Side-chain replacements in a minibinder against poly [ADP-ribose] polymerase

The target is poly [ADP-ribose] polymerase from Cyprinidae, possibly a single domain of it.

Target sequence: MSQGDSLQVIDLDQSSTEYQTLKADFKKTVTKTVLKIQRIQNMNLRRLYEGRKKELESKNGSVGAAEKILYHGTSEGSCSSIMQSNFNRNFAGQNATCYGHGTYFAVNASYSAQNKYAVPAADGTQLMFVARVLTGYHTQGQADMKTPPVRVAPDLYDSVVDNLQNPSMFVVFHDCKAYPDYLITFK

Starting binder sequence: SEEKRRRFDEIMKELLKIGKKMSETAAKLRKNPGDEENHEKLLKLDAADDKKLAAMKALGIEYYR

Computed backbone of the complex, before any changes:
């Protein structure tokens, strides 16, 4: 299977509705300058994501996939890997694992824009993904979680959150539950 | 200087106001993608955002004079 031929990164036209609505949502909580917005087209990752989405829709009744558009700050070094191979559960966030050992996605761009998540490059530019995330059934995250807890055996919860009453952060533990839709470059 | 700091904070508040209006307009466009009126409104808000960003940059980047 050819992985390299499946990835296309498309610069969005600043006057387009697609660009403007993404910028508008980002600017709701972030006051920095948007330099570029790119759409990530990775056919292999998209097919895996859509397969997982259908699985959750089949399993979860009315809750379904509970697909959400969320933010993920990144570094120059990690950005290329995410576009090519998806978000990875890894120990990159060992010291910031308050809700478990998975991949963290924020509801508000301002959280993901913090320098510890969107690490500035030498010229001060920062990077953030706009991701679609399959949150499904969610429950309260805990620091020692390496997988979500059992919901109804044999099914696990699909994601965990920082606060059940008002979630601002979602954590997923499998890479096929997220897809990197767009990359925002800002300064 | 204290006055430049105060102006910076004021521009930051205005940028957040513009950003909220942009987000509200974007929500309407997602509901009705062919709505030319709201698309034009969003473009005008984007231009206002750019103007405020330029003003904020001018406060922080003057190294001479």
């Amino acid at each position: 299977m050819s992985q390299g031929d499946s990835l296309q990164v498309i610069d969005l036209d600043q006057s387009s509705t697609e660009y403007q609505t993404l910028k508008a949502d980002f600017k709701k909580t972030v006051t920095k300058t948007v330099l570029k917005i790119q759409r990530i087209q990775n056919m292999n990752l998209r097919r895996l994501y859509e397969g997982r989405k259908k699985e959750l829709e089949s399993k979860n009744g009315s809750v379904g996939a509970a697909e959400k558009i969320l933010y993920h700050g990144t570094s120059e070094g990690s950005c290329s890997s995410i576009m090519q191979s998806n978000f990875n559960r890894n120990f990159a966030g060992q010291n910031a694992t308050c809700y478990g050992h998975g991949t963290y996605f924020a509801v508000n761009a301002s959280y993901s824009a913090q320098n510890k998540y969107a690490v500035p490059a030498a010229d001060g530019t920062q990077l953030m993904f706009v991701a679609r995330v399959l949150t499904g059934y969610h429950t309260q995250g805990q620091a020692d979680m390496k997988t979500p807890p059992v919901r109804v055996a044999p099914d696990l919860y699909d994601s965990v959150v920082d606060n059940l009453q008002n979630p601002s952060m979602f954590v997923v533990f499998h890479d096929c539950k997220a897809y990197p839709d767009y990359l925002i470059t800002f300064k | 200087s204290e006055e430049k700091r105060r102006r910076f904070d004021e521009i930051m508040k205005e940028l957040l106001k513009i950003g909220k209006k942009m987000s509200e307009t974007a929500a309407k466009l997602r509901k009705n993608p062919g709505d030319e009126e709201n698309h034009e409104k969003l473009l005008k808000l984007d231009a206002a955002d750019d103007k405020k960003l330029a003003a904020m940059k001018a406060l922080g980047i003057e190294y001479y004079r």

Every structure and outcome here comes from computational prediction, and none has been measured.

What happens when D46S and L53D are made together in the binder's second helix? The variant is expected to be a stronger binder and becomes the reference, the design that trials build on and are compared with. Leu53 rests against the target's Thr33; Asp53 keeps that contact, hydrogen bonds to the threonine and forms a salt bridge with the target's Lys27. Ser46 trades the aspartate's salt bridge to target Lys23 for hydrogen bonds, while still bonding to target Gln20. An acid plausibly suits a spot between a lysine and a hydroxyl, though neither replacement is tested alone.

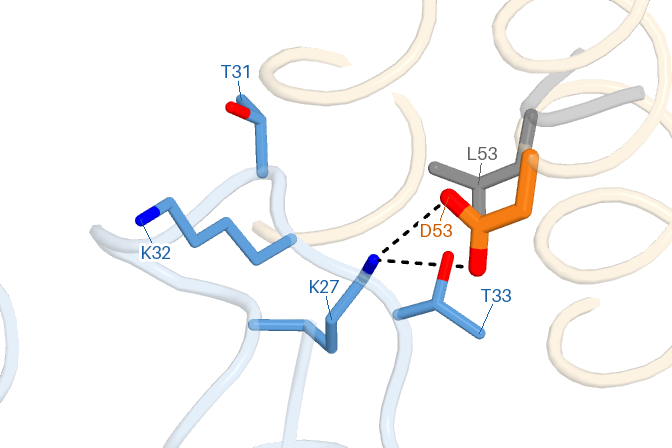
L53D beside target Lys27, Thr31, Lys32 and Thr33, with the old side chain gray, the new one orange and target residues blue. Dashes in these pictures mark polar contacts in a single prediction; the text follows the consensus of the predictions, so the two can differ.

How does the binder fare with A26Y in its first helix and H39N in its second? Predicted affinity is much lower, and both are dropped. In the reference, Ala26 sits against the target's Thr21, and His39 hydrogen bonds to the target's Thr17 and Ser15 backbone. The variant cannot be placed reliably on the target, so crowding by the bulky tyrosine is only a possible explanation.

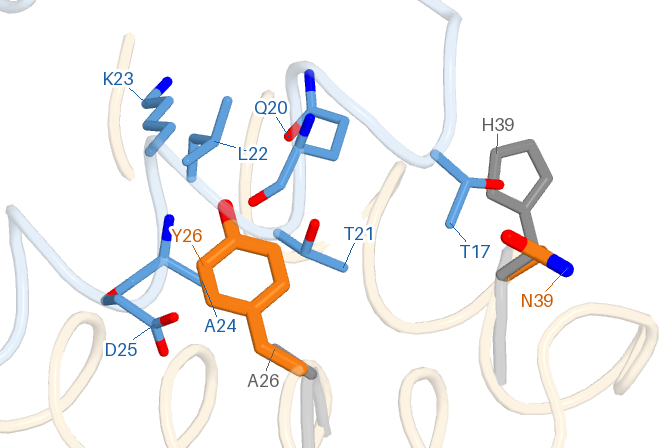
A26Y and H39N overlaid on the reference pose, near target Thr17, Thr21 and Asp25.

What comes of L42I and S46T, a turn apart on the second helix? The modelled interaction gets far weaker, so the reference stands. Ile42 keeps the leucine's contacts with target Gln20 and Thr21 and adds Ala24, but Thr46 lacks the serine's hydrogen bonds to target Lys23. The binder shifts, taking its Met12, Leu15 and Leu16 off the target's Thr31. Both new side chains branch close to the backbone, which may fit poorly where the helices meet.

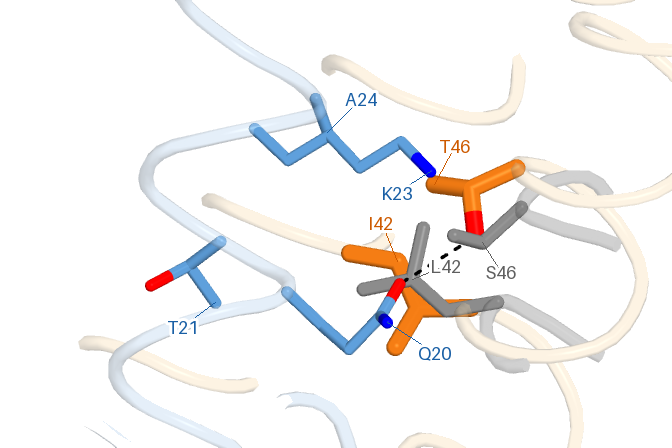
L42I and S46T with target Gln20, Thr21, Lys23 and Ala24.

What does H39R do by itself? It is predicted to be advantageous and is carried forward. The histidine's hydrogen bonds to target Ser15 and Thr17, near the start of the target helix, disappear, and Arg39 only grazes Thr17. The contacts do not explain the gain, but they do suggest that those hydrogen bonds are dispensable.

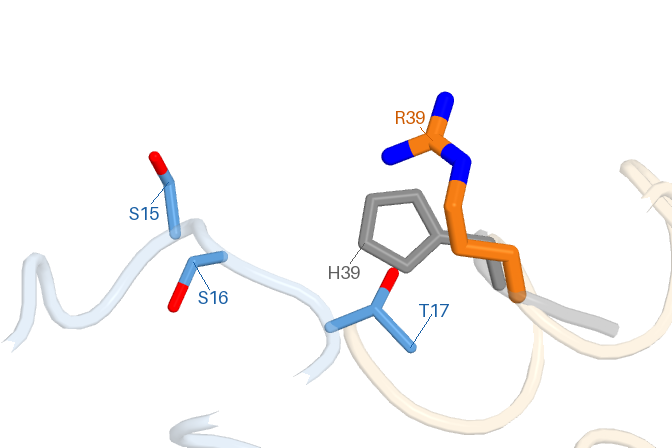
H39R near target Ser15, Ser16 and Thr17.

What if G19A in the first helix is paired with S46D? This design is expected to be a much weaker binder and is set aside. Gly19 lies lightly against the target's Ala24, Lys27 and Lys28, while Ser46 hydrogen bonds to its Gln20 and Lys23. No dependable arrangement emerges for the variant. Since the starting design accommodates Asp46, suspicion falls on the added methyl group at position 19.

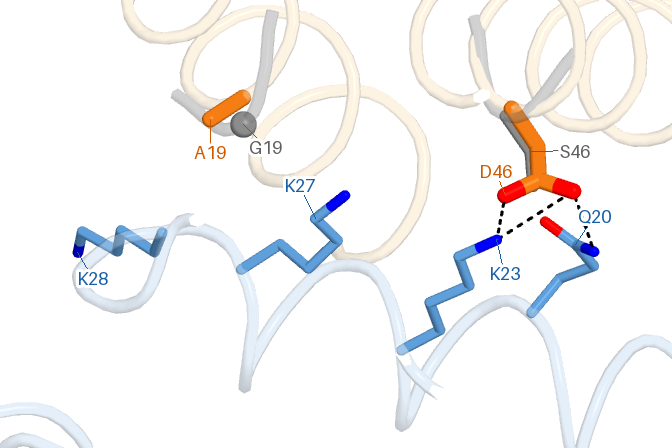
S46D and G19A with target Gln20, Lys23, Lys27 and Lys28.

How do G19Y and R39N compare with the reference? Together they are predicted to be severely damaging, and neither is kept. Gly19 and Arg39 have only faint contact with the target, and the variant's position is too uncertain to assign new contacts. One reading is that the glycine matters for the room it leaves, which an aromatic ring would overfill. The asparagine may contribute too.

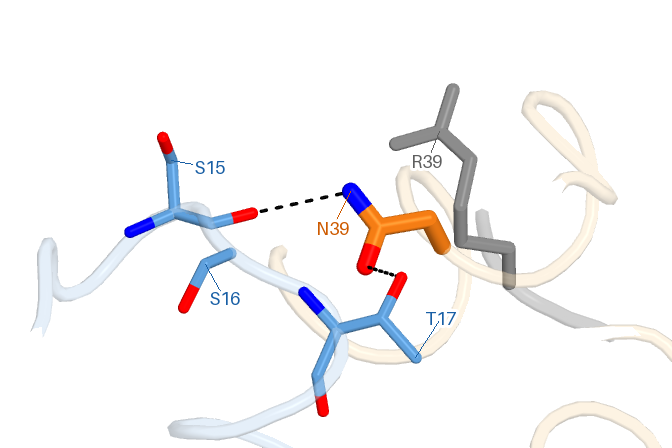
R39N beside target Ser15, Ser16 and Thr17.

And if G19Y comes with R30Y, further along the same helix? Predicted affinity is again far lower, leaving the reference unchanged. Arg30 makes a salt bridge with the target's Asp25 and a hydrogen bond to its Thr21 backbone, and an uncharged tyrosine cannot replace the salt bridge. With no trustworthy model of this complex, lost charge pairing and crowding at position 19 both remain plausible.

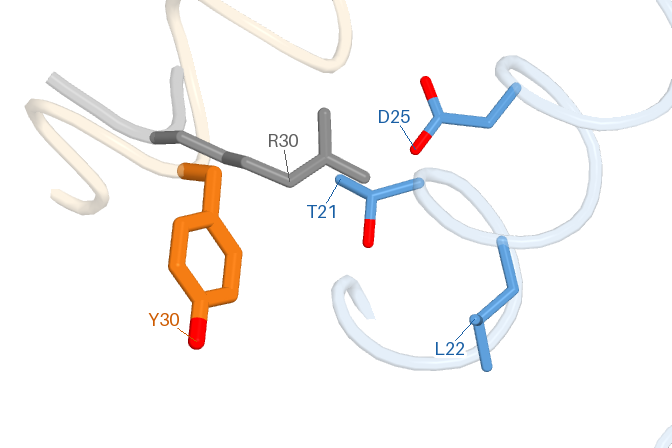
R30Y overlaid on the reference pose, with target Thr21, Leu22 and Asp25.

What follows from M12G in the first helix and D53Q in the second? The pair is predicted to be tolerated, with no clear gain, and is not adopted. Gly12 gives up most of the methionine's contact with target Thr31. Gln53 loses the salt bridge to target Lys27, but keeps its hold on Thr33 and adds hydrogen bonds to the target backbone at Thr31 and Lys32. Those bonds may offset the losses, or the lost contacts may matter little.

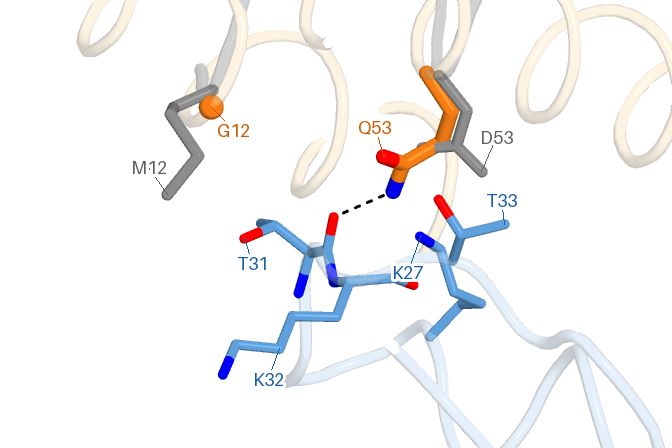
D53Q and M12G with target Lys27, Thr31, Lys32 and Thr33.

What about M12S together with Y63D, in the loop at the binder's end? The modelled interaction gets stronger, and both replacements enter the reference. Ser12 only brushes the target's Thr31, where the methionine lay against it, and position 63 has no lasting target contact as either tyrosine or aspartate. Direct contacts leave the improvement unexplained. An added negative charge might favor this lysine-rich surface, but the two effects cannot be separated.

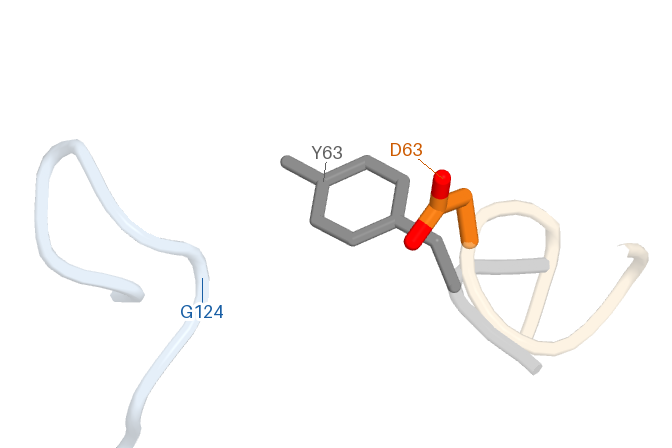
Y63D shown with target Gly124.

Where do L43V and S46D, both in the second helix, leave the design? Predicted affinity is about the same, so the reference is retained. The shorter Val43 largely withdraws from target Gln20, and Asp46 swaps the serine's hydrogen bonds for a salt bridge to target Lys23. The binder's Arg39 gains a hydrogen bond to Gln20, while its Asp53 loses the bond to target Thr33. Aspartate thus appears acceptable at position 46, which points further to G19A as the trouble in the earlier pairing.

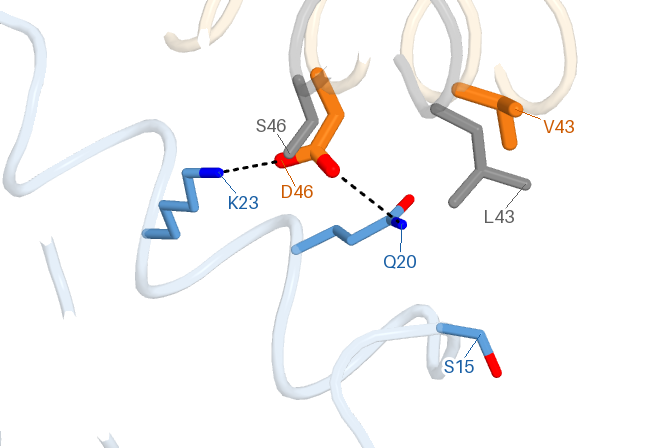
S46D and L43V near target Ser15, Gln20 and Lys23.

What is the effect of L16K in the first helix with E62F in the terminal loop? The result is expected to be a weaker binder and is discarded. Leu16 lies against both Thr29 and Thr31 of the target, whereas Lys16 keeps only Thr31. Phe62 loses the glutamate's slight contact with target Thr33 and Lys187. Reduced packing could be responsible, as could a more positive binder facing the target's lysines.

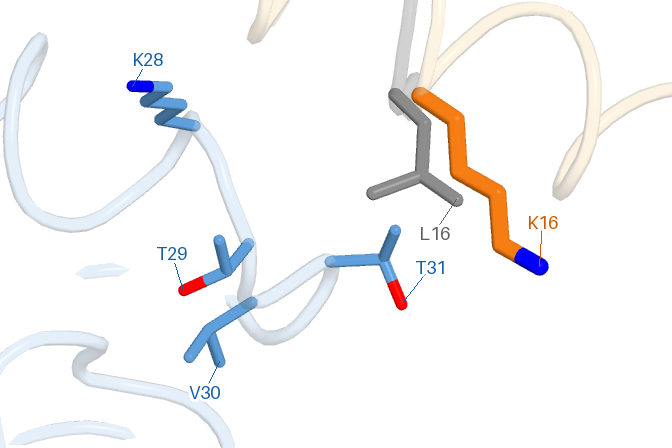
L16K beside target Lys28, Thr29, Val30 and Thr31.

What does reversing a first-helix charge with K20D do? The modelled interaction is essentially unchanged, and Lys20 stays. Lysine and aspartate alike only skim the target's Lys28. Opposite charges might be expected to help, but no salt bridge forms, suggesting that this position is too peripheral to benefit.

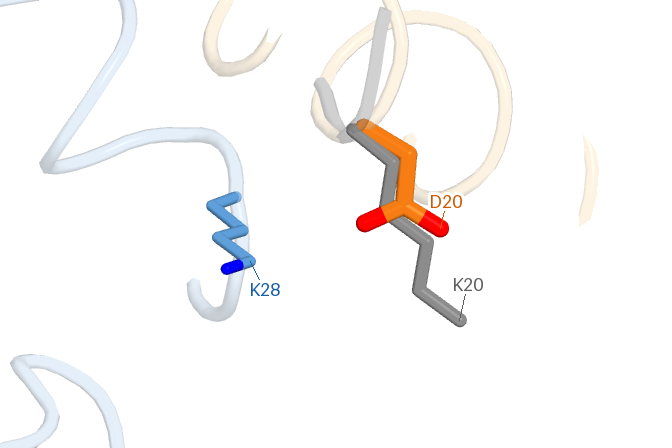
K20D next to target Lys28.

How does the design respond to M22V and R30E in the first helix? Predicted affinity is sharply lower, and both are rejected. Met22 fits against the target's Lys23 and Ala24, while the shorter valine scarcely reaches Ala24. Glu30 loses the arginine's bonds to target Thr21 and Asp25, and may be repelled by the aspartate. The binder also moves, with its Leu15 and Leu16 leaving target Thr31. Either replacement could set this off.

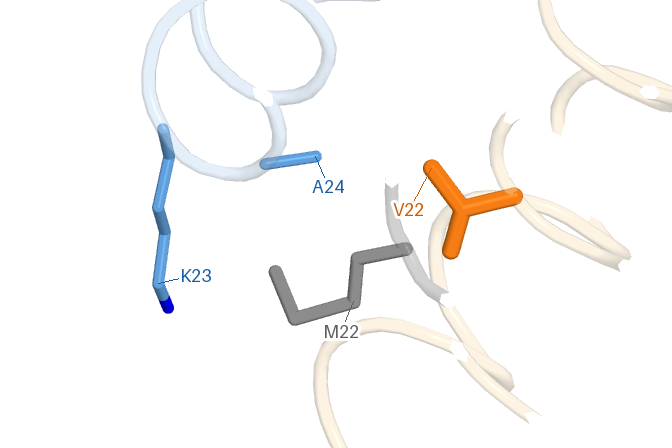
M22V with target Lys23 and Ala24.

What happens with S23I alone, in the first helix? It is predicted to be highly damaging, so the serine remains. The binder's Ser23 rests on target Lys28, and isoleucine keeps that contact while also reaching target Asp25. Elsewhere, the binder's Asp53 loses its hydrogen bond to target Thr33. A bulky hydrophobic group probably sits badly between charged side chains, even though it touches more of the target.

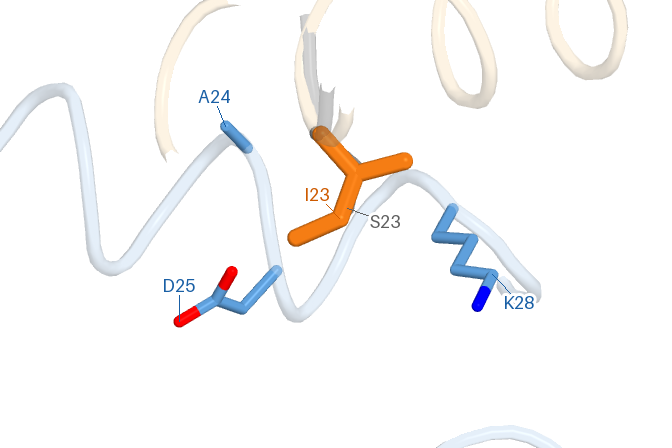
S23I near target Ala24, Asp25 and Lys28.

What do L16F and L29N, both on the first helix, bring? The modelled interaction gets much weaker, and the reference keeps both leucines. Phe16 holds on to target Thr31 but loses Thr29, and Asn29 gives up the leucine's contact with target Thr17. Packing thins at both ends of the target helix, where leucine may be well shaped to meet threonine methyl groups. Each replacement's share is unknown.

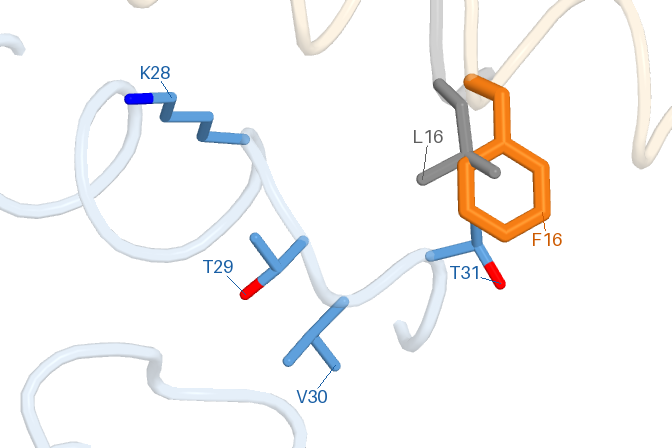
L16F with target Lys28, Thr29, Val30 and Thr31.

And when L16F is combined with R39L? This too is expected to be a far weaker binder, and it is not kept. Leu39 settles against target Thr17 more closely than the arginine does, but the binder shifts and Phe16 has no stable contact left. The binder's Leu15, Met22 and Ser23 also part from target Thr31, Lys23 and Lys28, respectively. New contacts near the start of the target helix seem unable to make up for those lost further along.

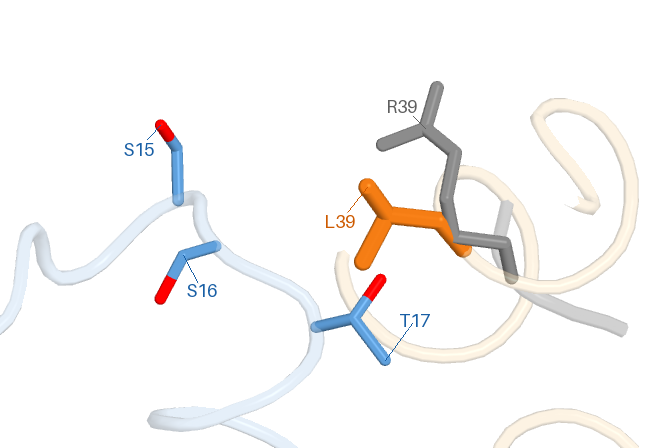
R39L beside target Ser15, Ser16 and Thr17.

What results from S46Q together with R65N, at the binder's C terminus? Predicted affinity is much lower, and the reference holds. Arg65 hydrogen bonds to the backbone of target Thr31 and lies along Lys32, contacts that the shorter asparagine loses. Gln46 still bonds to target Gln20 and Lys23, but the binder's Met22 leaves Lys23 and its Asp53 loses the hydrogen bond to target Thr33. A released tail, extra bulk at position 46, or both may be the cause.

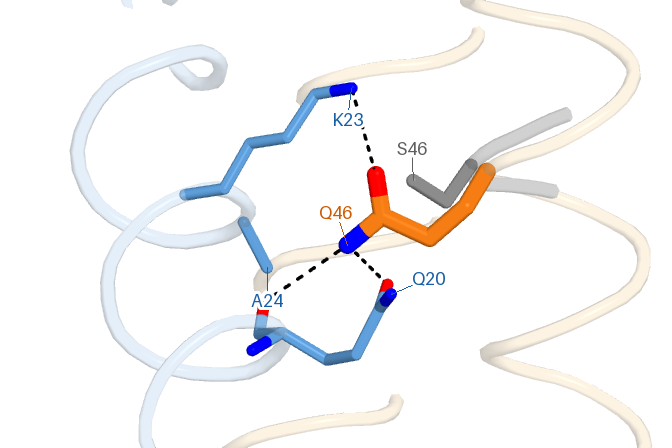
S46Q with target Gln20, Lys23 and Ala24.

What does G19L do on its own? It is predicted to be strongly damaging, and the glycine is kept. Leu19 presses on target Lys27, which glycine hardly reaches, but the binder's Leu15 and Leu16 come away from target Thr31, and Leu16 from Thr29 as well. A side chain here appears to prop the first helix off the target, a reading that also fits the alanine and tyrosine trials.

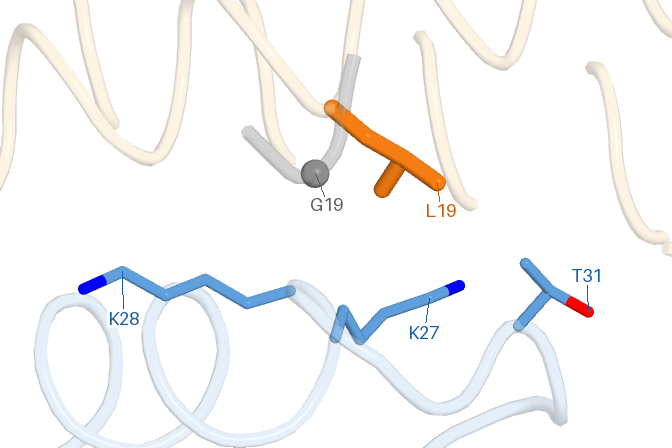
G19L near target Lys27, Lys28 and Thr31.

Which design comes out best overall? It carries M12S, H39R, D46S, L53D and Y63D. Its interface is modelled with confidence, and its predicted affinity is far higher than that of the starting design.

Final binder sequence: SEEKRRRFDEISKELLKIGKKMSETAAKLRKNPGDEENREKLLKLSAADDKKDAAMKALGIEDYR

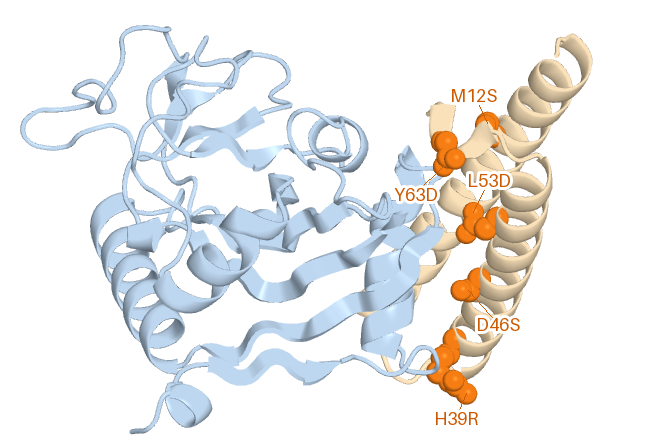
The whole final complex, with the target pale blue, the binder pale orange and side chains that differ from the start as orange spheres.

What, then, does this target want from a binder? The predictions favor two helices with complementary roles. The first supplies mostly nonpolar packing: Leu15 and Leu16 around target Thr31, Met22 on target Lys23 and Ala24, Ala26 on target Thr21 and Leu29 on target Thr17. Its Arg30 adds a positive partner for target Asp25. Small residues at binder positions 19 and 23 have particularly direct support, since enlarging either alone greatly lowers predicted affinity.

On the second helix, the favored design sets Leu42 and Leu43 against target Gln20, and the acidic Asp49, Asp50 and Asp53 against target Lys23 and Lys27. Binder position 46 appears to suit a short polar side chain, serine or aspartate, and position 53 one that can hydrogen bond to target Thr33. Arginine is preferred to histidine at 39 for reasons the contacts do not reveal, and Arg65 ties the tail to the target loop at Thr31 and Lys32. Ser12 and Asp63 are favored as a pair.

The predictions argue against bulk at binder positions 19 and 23. Less certainly, because the evidence comes from paired replacements, they also argue against replacing Leu16, removing the positive charge at 30, or putting threonine or glutamine at 46. A new local contact is repeatedly a poor trade in these models when it draws the first helix away from the target's Thr31.